Student: What is the target, and where does the binder sit?

Tutor: It is a bacterial cyclic pyranopterin monophosphate synthase, an enzyme of molybdenum cofactor biosynthesis. An antibody Fv is modelled against a face of its strands and a nearby C-terminal helix. The structures are computed, and every effect on binding is a judgment from a prediction model's scoring of the interface, with nothing measured.

Student: The target sequence is: MNKNNKLEDSLNKIFTTSDYKMVDVSSKEVTHRKALATGEIILGSQIIEMVKTKKMPKGDPLSIAEISGINGAKKTSELIPLCHPLPLNHISVHTEINETNYSIIVYCLVSANSKTGVEMEALSGVNSALLTIYDLSKIVEPNLKITNTKLLVKSGGKKGLWINPDGIPDKIKNTLDL

The starting Fv is: VH: QVQLVQSGAEVKKPGSSVKVSCKASGGSILPSLISWVRQAPGQGLEWMGWILPFFDKTNYAQKFQGRVIITADESSNTAYMELNSLKSEDTAVYYCAKSPPFFLGSSRDNLGGALDIWGQGTMVTVSS VL: DIVLTQTPLSLPVSLGDQASISCRSSQSLLDSDGNTYLHWYLQKPGQSPKLLIYKVSNRYSGVPDRFSGSGSGTDFTLKISRVEAEDLGVYFCSQNKNYTIFTFGAGTKLELK

Predicted starting complex, target first:
Amino acid sequence: MNKNNKLEDSLNKIFTTSDYKMVDVSSKEVTHRKALATGEIILGSQIIEMVKTKKMPKGDPLSIAEISGINGAKKTSELIPLCHPLPLNHISVHTEINETNYSIIVYCLVSANSKTGVEMEALSGVNSALLTIYDLSKIVEPNLKITNTKLLVKSGGKKGLWINPDGIPDKIKNTLDL
Amino acid sequence: QVQLVQSGAEVKKPGSSVKVSCKASGGSILPSLISWVRQAPGQGLEWMGWILPFFDKTNYAQKFQGRVIITADESSNTAYMELNSLKSEDTAVYYCAKSPPFFLGSSRDNLGGALDIWGQGTMVTVSS
Amino acid sequence: DIVLTQTPLSLPVSLGDQASISCRSSQSLLDSDGNTYLHWYLQKPGQSPKLLIYKVSNRYSGVPDRFSGSGSGTDFTLKISRVEAEDLGVYFCSQNKNYTIFTFGAGTKLELK
């Protein structure tokens, strides 16, 4: 056995013992993929009233959160190390005030033509928006809670449409015969 | 502020087809219900069908089933309504209209699917 | 299909009058989720329809408080407490119970005497 065969065997062993990798998707088909995610930050009645009356000390958190969410979705592979970097077709971030829970709910919708899904991009957009709201609100009240972060819908890829059973209004699910 | 801008007026012969476009600006059509509603001269409003673009799901009024095709193109943010086998009775103004995003309203109302934004209308005249 | 019957079809008024428009449905518009899917639109001359009232009684953004909606089940009413010139036009009720099929009433023309 010559030295070149021993070296090659050693290199192959090193490369095959990696504990992690970004999965090879070179054989996967590009498809149109969409994802919708949500999350919520509980702020309390004082902050919610200040948001509604535009009296927040650092400005309107809803507008800044939308921008931050878009940026966060774009940066997903920088935060989640085994996610493929993806060019995205569309990102939108929507916010709504929940006066019952004294909270802000965030939604992030992402689409791409890609070989992998965009659910992590939707989730990253939600979380970036929620952290931005947290940052802008903490001077008023630091005891804030981010909760209910979840995927609501994804479509495209091999499995087609998936809908979170607890995640969208029943009347929309019924319209889709689900 | 979302706006819906429709394609221009058309004059068509009986038996032909028309395809009306409805381009949105200021927001995506993807999470909304888009309806097509027509109004014959001097008459009321007649619902033709809707699309939910996120789900690629359509529903048509029975009167138009088989003649109408409603589609959406995400890249152009545009919905389309195609009406085939035109008759003189199809002479009307055709409107597109949208609901708010379908996911809003678990604690607030997505307006119950009411149509809050309407296009300017497209006159389609069917004559020989 | 659910049929909506509006009365009157024409409602002559003077400015400042109270106006009342009825919409009757062939079936209950109360859905299994507890909501009632009856809406009101105004179409002014030469314009597209505009949403006024959604789910019976909720005023859409920017709609003056002189507009109010009421009713339940199959019988619904739109009221204008003091008619102004900008209120003239055709009023349509509409339903989308279960989000599957939309229908419209025939319209009520609010016009000056």
């Amino acid at each position: 056995m010559n030295k070149n065969n021993k070296l090659e065997d050693s290199l192959n062993k090193i490369f095959t013992t990696s504990d992690y990798k970004m999965v090879d998707v070179s054989s996967k088909e590009v498809t149109h993929r969409k994802a919708l995610a949500t999350g919520e930050i509980i702020l309390g009645s004082q902050i919610i009233e200040m948001v509604k009356t535009k009296k927040m000390p650092k400005g309107d958190p809803l507008s800044i959160a939308e921008i931050s969410g878009i940026n966060g979705a774009k940066k997903t592979s920088e935060l989640i190390p085994l996610c493929h970097p993806l060019p995205l077709n569309h990102i939108s971030v929507h916010t709504e005030i929940n006066e019952t829970n004294y909270s802000i709910i965030v939604y992030c919708l992402v689409s791409a033509n890609s070989k992998t899904g965009v659910e992590m991009e939707a989730l990253s957009g939600v979380n970036s928006a929620l952290l931005t709201i947290y940052d802008l609100s903490k001077i008023v009240e630091p005891n804030l809670k981010i909760t209910n972060t979840k995927l609501l819908v994804k479509s495209g890829g091999k499995k087609g449409l998936w809908i979170n059973p607890d995640g969208i209004p029943d009347k929309i699910k019924n319209t889709l015969d689900l | 502020q979302v706006q819906l801008v429709q394609s221009g007026a058309e004059v068509k012969k009986p038996g032909s087809s028309v395809k009306v476009s409805c381009k949105a600006s200021g927001g995506s059509i993807l999470p909304s219900l888009i309806s097509w509603v027509r109004q014959a001269p001097g008459q009321g409003l007649e619902w033709m069908g809707w699309i939910l673009p996120f789900f690629d799901k359509t529903n048509y009024a029975q009167k138009f089933q088989g003649r109408v095709i409603i589609t959406a193109d995400e890249s152009s943010n545009t919905a389309y309504m195609e009406l085939n086998s035109l008759k003189s009775e199809d002479t009307a103004v055709y409107y597109c209209a949208k609901s708010p995003p379908f996911f809003l309203g678990s604690s607030r109302d997505n307006l119950g699917g009411a149509l809050d934004i309407w296009g300017q209308g497209t006159m389609v005249t069917v004559s020989s | 299909d659910i049929v909506l019957t509006q009365t009157p079809l024409s409602l002559p008024v003077s400015l400042g009058d109270q106006a009342s428009i009825s919409c009757r449905s062939s079936q209950s518009l109360l859905d299994s989720d507890g909501n009632t899917y009856l809406h009101w639109y105004l179409q002014k001359p030469g314009q597209s329809p505009k949403l006024l009232i959604y789910k019976v009684s909720n005023r859409y953004s920017g709609v003056p408080d002189r507009f109010s909606g009421s009713g339940s089940g199959t019988d619904f009413t739109l009221k204008i407490s003091r008619v102004e010139a900008e209120d003239l036009g055709v009023y349509f009720c509409s339903q989308n119970k279960n989000y599957t099929i939309f229908t419209f009433g025939a319209g009520t023309k609010l016009e000056l005497k």

Numbering runs sequentially along each chain. I'll label binder residues VH or VL and leave target residues unlabelled. VH Pro31, in CDR-H1, rests on Leu109. What does P31V do?

Tutor: It is a far poorer predicted binder, with no reliable pose. Valine is also nonpolar, so the loop may depend on proline's rigidity.

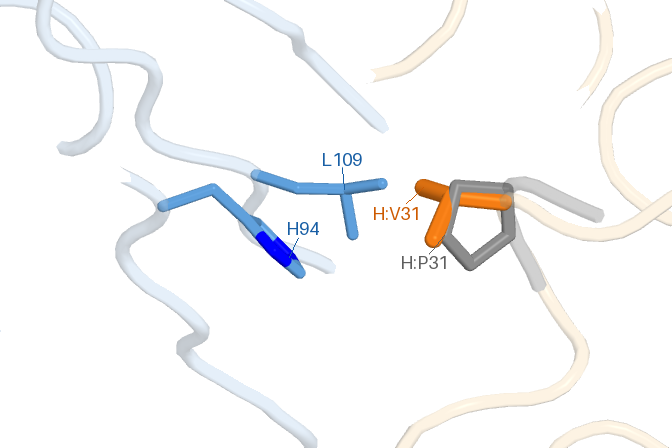
VH P31V overlaid on the parent's pose near His94 and Leu109, with the old side chain gray, the new one orange and target residues blue. Each close-up shows one of several predicted models, with close polar atoms joined by dashes; the text counts only contacts that most of the models share.

Student: How about VH L52I with VH G105K? Leu52 in CDR-H2 grazes the target's Thr175, and Gly105 in CDR-H3 grazes its Glu96.

Tutor: The pair scores above the start and becomes the parent sequence. VH Ile52 packs against Leu176, and VH Lys105 forms a backbone hydrogen bond with Glu96. Extra nonpolar contact and a positive charge near an acid could each help, but their shares can't be separated.

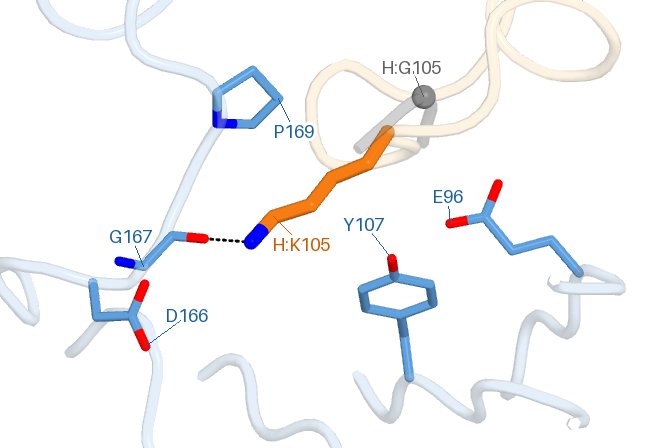
VH G105K with Glu96, Tyr107, Asp166, Gly167 and Pro169.

Student: VH Arg108, in CDR-H3, only brushes Glu99. And R108K?

Tutor: It is predicted to boost binding and joins the parent sequence. Lysine keeps the charge and lightly touches Ile97 and Glu99. Elsewhere, contacts come and go, with no clear explanation for the gain.

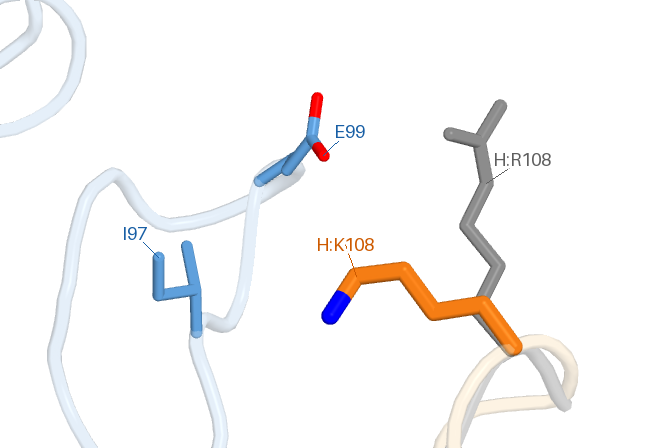
VH R108K beside Ile97 and Glu99.

Student: In CDR-H3, VH Phe102 packs against Leu36 and Ile172, and VH Leu104 against Glu96 and Tyr107. What about F102D plus L104I?

Tutor: That design is far inferior by the score and has no dependable pose. Burying a charge among nonpolar residues is a plausible cause, though the isoleucine may contribute.

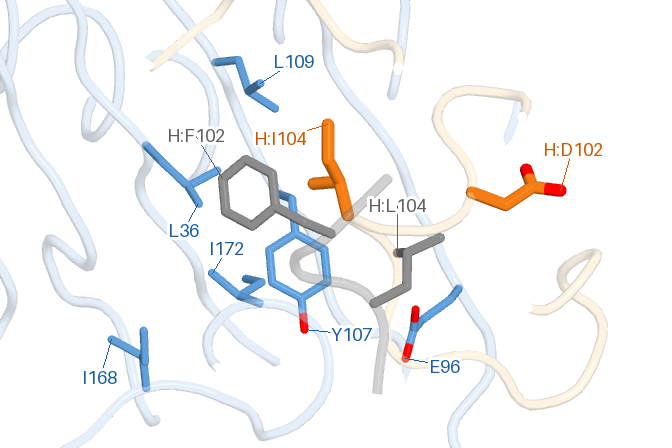
VH F102D and L104I with Leu36, Glu96, Tyr107, Leu109, Ile168 and Ile172.

Student: VL Asn98, in CDR-L3, skims Lys171 and Thr175 on the helix. Does N98H matter?

Tutor: It scores level with the parent sequence, which stays. Histidine skims the same residues. Lys171 gains a backbone hydrogen bond with VL Lys97 and loses a salt bridge to VL Asp33, changes that may offset each other.

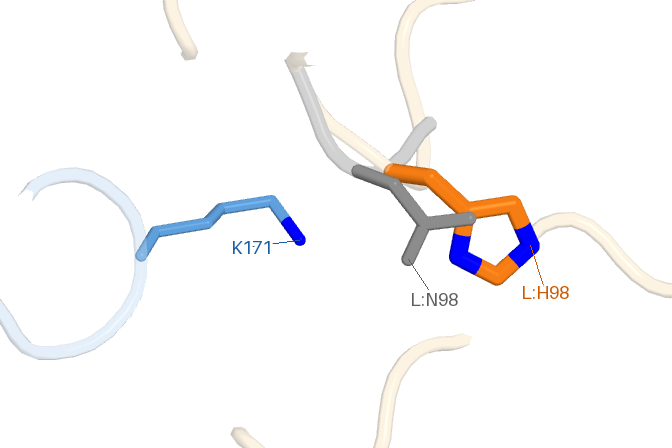
VL N98H near Lys171.

Student: Suppose VL N98Q comes with VH F103M, whose phenylalanine lies against Leu36, His94 and Tyr107?

Tutor: Together they are predicted to diminish binding sharply. Methionine keeps all three partners and forms a backbone hydrogen bond with Tyr107, while glutamine makes no lasting contact. Losing a flat, rigid ring may be the cost, but neither mutation is isolated here.

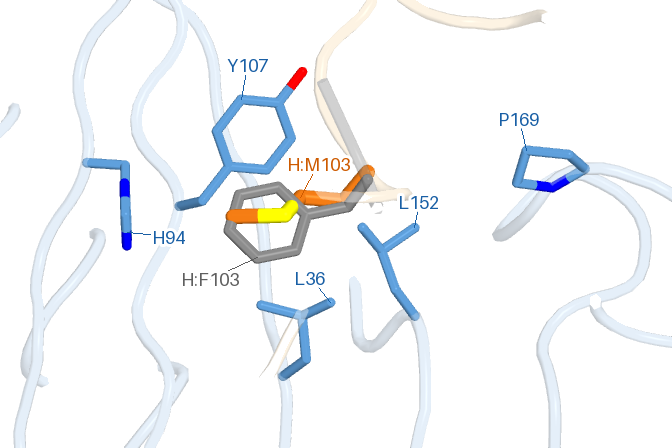
VH F103M with Leu36, His94, Tyr107, Leu152 and Pro169.

Student: VH Leu30, in CDR-H1, packs against Lys34 and Leu109. How does L30F fare?

Tutor: It scores below the parent sequence. The ring keeps both partners, but VH Ser28 loses His90 and VH Phe55 loses Val153, while CDR-L3 gains contact with Thr175. The added bulk may nudge its neighbours out of place.

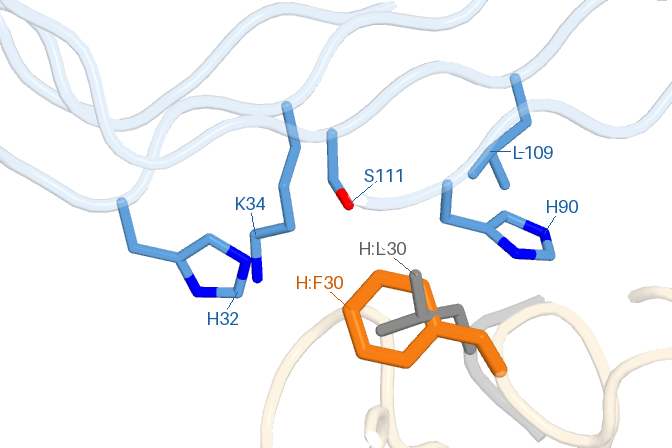
VH L30F among His32, Lys34, His90, Leu109 and Ser111.

Student: VH Pro101, in CDR-H3, hardly reaches His94. What happens with P101S?

Tutor: The design is a much poorer predicted binder. Serine makes no stable contact and the pose shifts, separating VH Pro31 from Leu109 and VH Phe102 from Leu36, and breaking the VH Lys105 bond to Glu96. This proline probably shapes the loop so that other residues can reach the target.

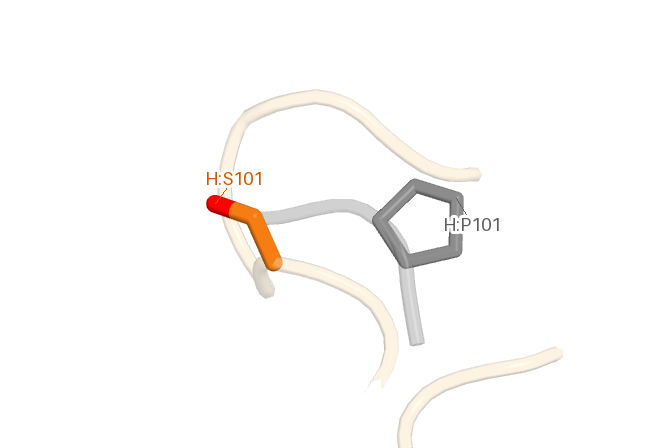
VH P101S, with the parent laid onto the new pose and no target residue near enough to draw.

Student: VL Asp31, in CDR-L1, forms a salt bridge with Lys171. What about D31N?

Tutor: It is inferior by the score. Asparagine is similar in size but has no steady target contact, which suggests that the negative charge is what counts.

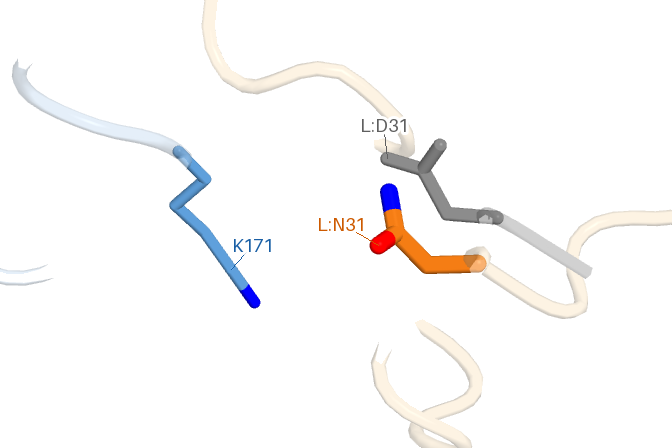
VL D31N near Lys171.

Student: Back at VH Phe103, against Leu36, His94 and Tyr107, what does F103Y do?

Tutor: It scores far below the parent sequence. Tyrosine keeps Leu36 and Tyr107 but loses His94. There may be no good room for its hydroxyl, so an aromatic ring alone seems insufficient.

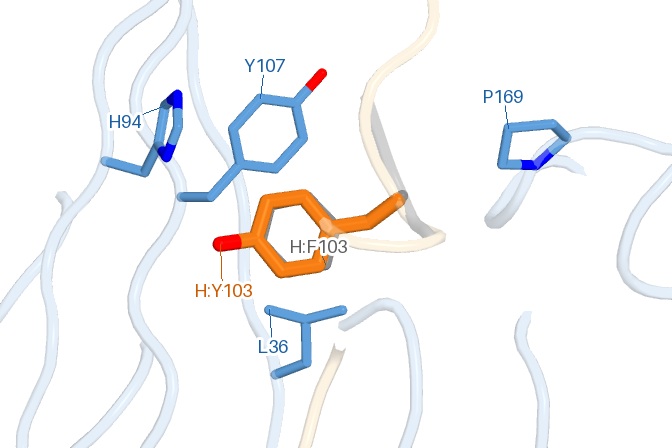
VH F103Y with Leu36, His94, Tyr107 and Pro169.

Student: And VH F102I on its own, replacing the ring that touches Leu36 and Ile172?

Tutor: It is predicted to diminish binding greatly. Isoleucine holds Ile172 but loses Leu36. The position seems to need enough reach to span strand and helix, which aspartate also lacks.

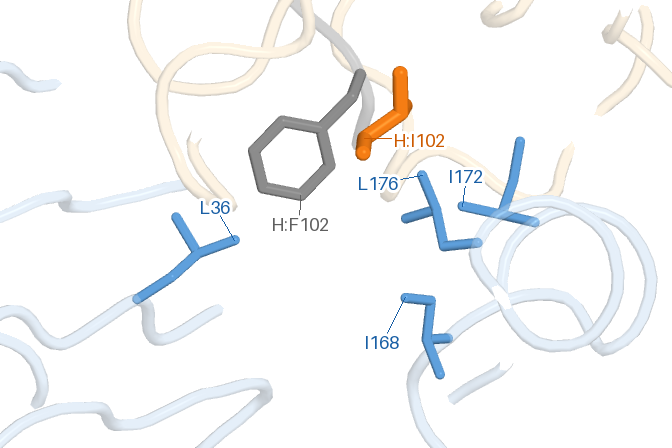
VH F102I with Leu36, Ile168, Ile172 and Leu176.

Student: VL Tyr99, in CDR-L3, packs against Lys171 and Ile172. What if Y99F accompanies VH P31V, at the proline touching Leu109?

Tutor: The combination is far inferior by the score, with no trustworthy pose. P31V alone does the same in the starting design, so this says little about the tyrosine's hydroxyl.

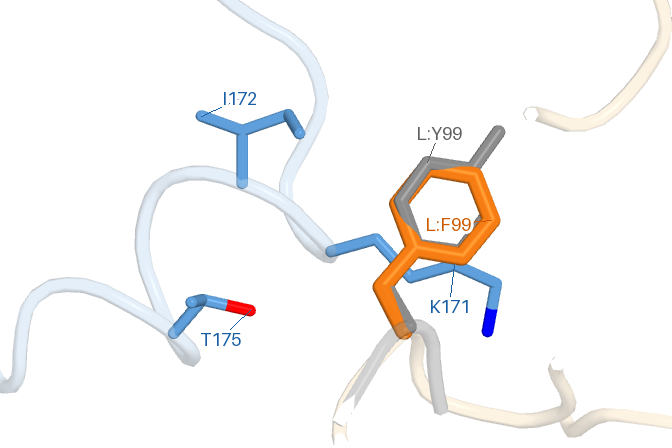
VL Y99F overlaid on the parent's pose near Lys171, Ile172 and Thr175.

Student: VL Thr100, also in CDR-L3, just grazes Thr175. And T100H?

Tutor: Predicted binding is essentially unchanged, so the parent sequence stays. Histidine does pack against Thr175, but that added contact apparently contributes little.

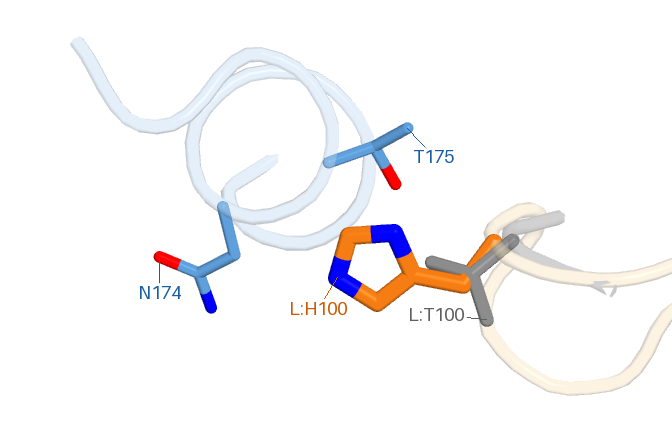
VL T100H beside Asn174 and Thr175.

Student: What about VL Y99R, replacing the ring against Lys171 and Ile172?

Tutor: It is a far poorer predicted binder. Arginine touches Ile172 and Thr175 but leaves Lys171, which also loses its salt bridge to VL Asp33. A positive charge probably suits this lysine's surroundings less than a ring that can lie along its carbon chain.

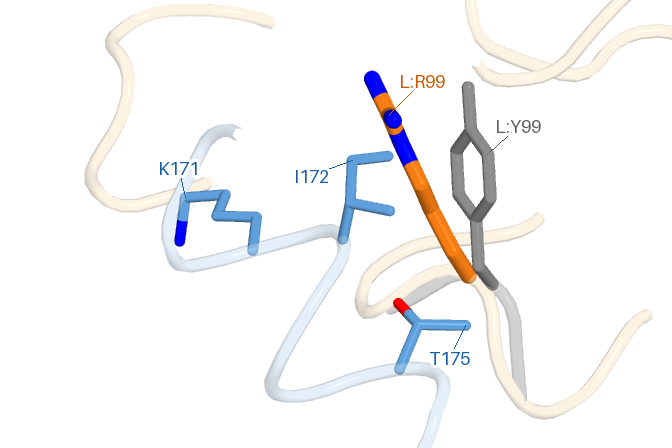
VL Y99R with Lys171, Ile172 and Thr175.

Student: VH Ser106, in CDR-H3, has a backbone hydrogen bond with Glu96. What does S106Q do?

Tutor: It scores above the parent sequence and is kept. Glutamine preserves that bond and packs against the target's Glu96 and Asn98, while VL Asn98 regains a backbone hydrogen bond with Thr175. The longer polar side chain likely covers surface that serine cannot reach.

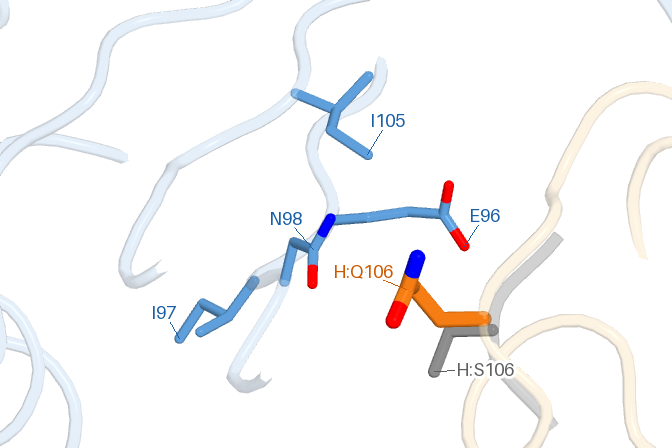
VH S106Q with Glu96, Ile97, Asn98 and Ile105.

Student: Which design is best overall?

Tutor: That one, carrying VH L52I, G105K, S106Q and R108K. It is a far better predicted binder than the start, with a confidently modelled interface. Its sequence is: VH: QVQLVQSGAEVKKPGSSVKVSCKASGGSILPSLISWVRQAPGQGLEWMGWIIPFFDKTNYAQKFQGRVIITADESSNTAYMELNSLKSEDTAVYYCAKSPPFFLKQSKDNLGGALDIWGQGTMVTVSS VL: DIVLTQTPLSLPVSLGDQASISCRSSQSLLDSDGNTYLHWYLQKPGQSPKLLIYKVSNRYSGVPDRFSGSGSGTDFTLKISRVEAEDLGVYFCSQNKNYTIFTFGAGTKLELK

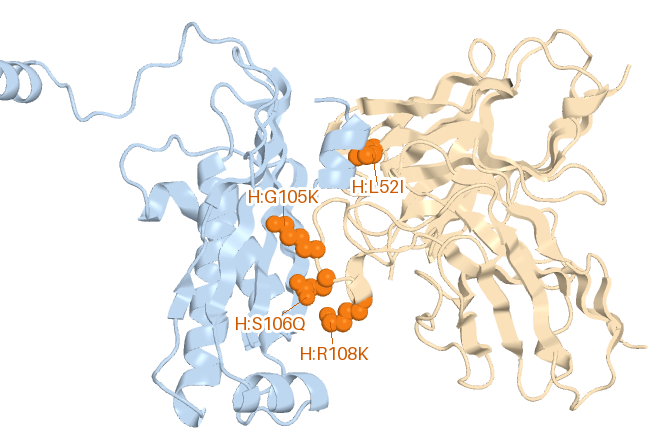
The final complex, with the target pale blue, the binder pale orange and side chains that differ from the start as orange spheres.

Student: So what does this target want from a binder?

Tutor: The predictions favor a nonpolar core, with VH Phe102 spanning Leu36 and Ile172, and VH Phe103 against Leu36, His94 and Tyr107. VH Phe54 and Phe55 extend that packing toward Leu109, Val153 and Leu176, though neither is varied here. Leucine suits VH position 30, and prolines at VH 31 and 101 seem to hold the loops in shape.

Around Lys171, the predictions favor an acid at VL 31 and tyrosine at VL 99. Along the polar stretch from Glu96 to Glu99, they favor VH Gln106, Lys108 and, judged only alongside Ile52, Lys105. They disfavor shrinking VH Phe102, adding a hydroxyl to VH Phe103, enlarging VH Leu30, replacing either proline, neutralizing VL Asp31 or putting a positive charge at VL 99.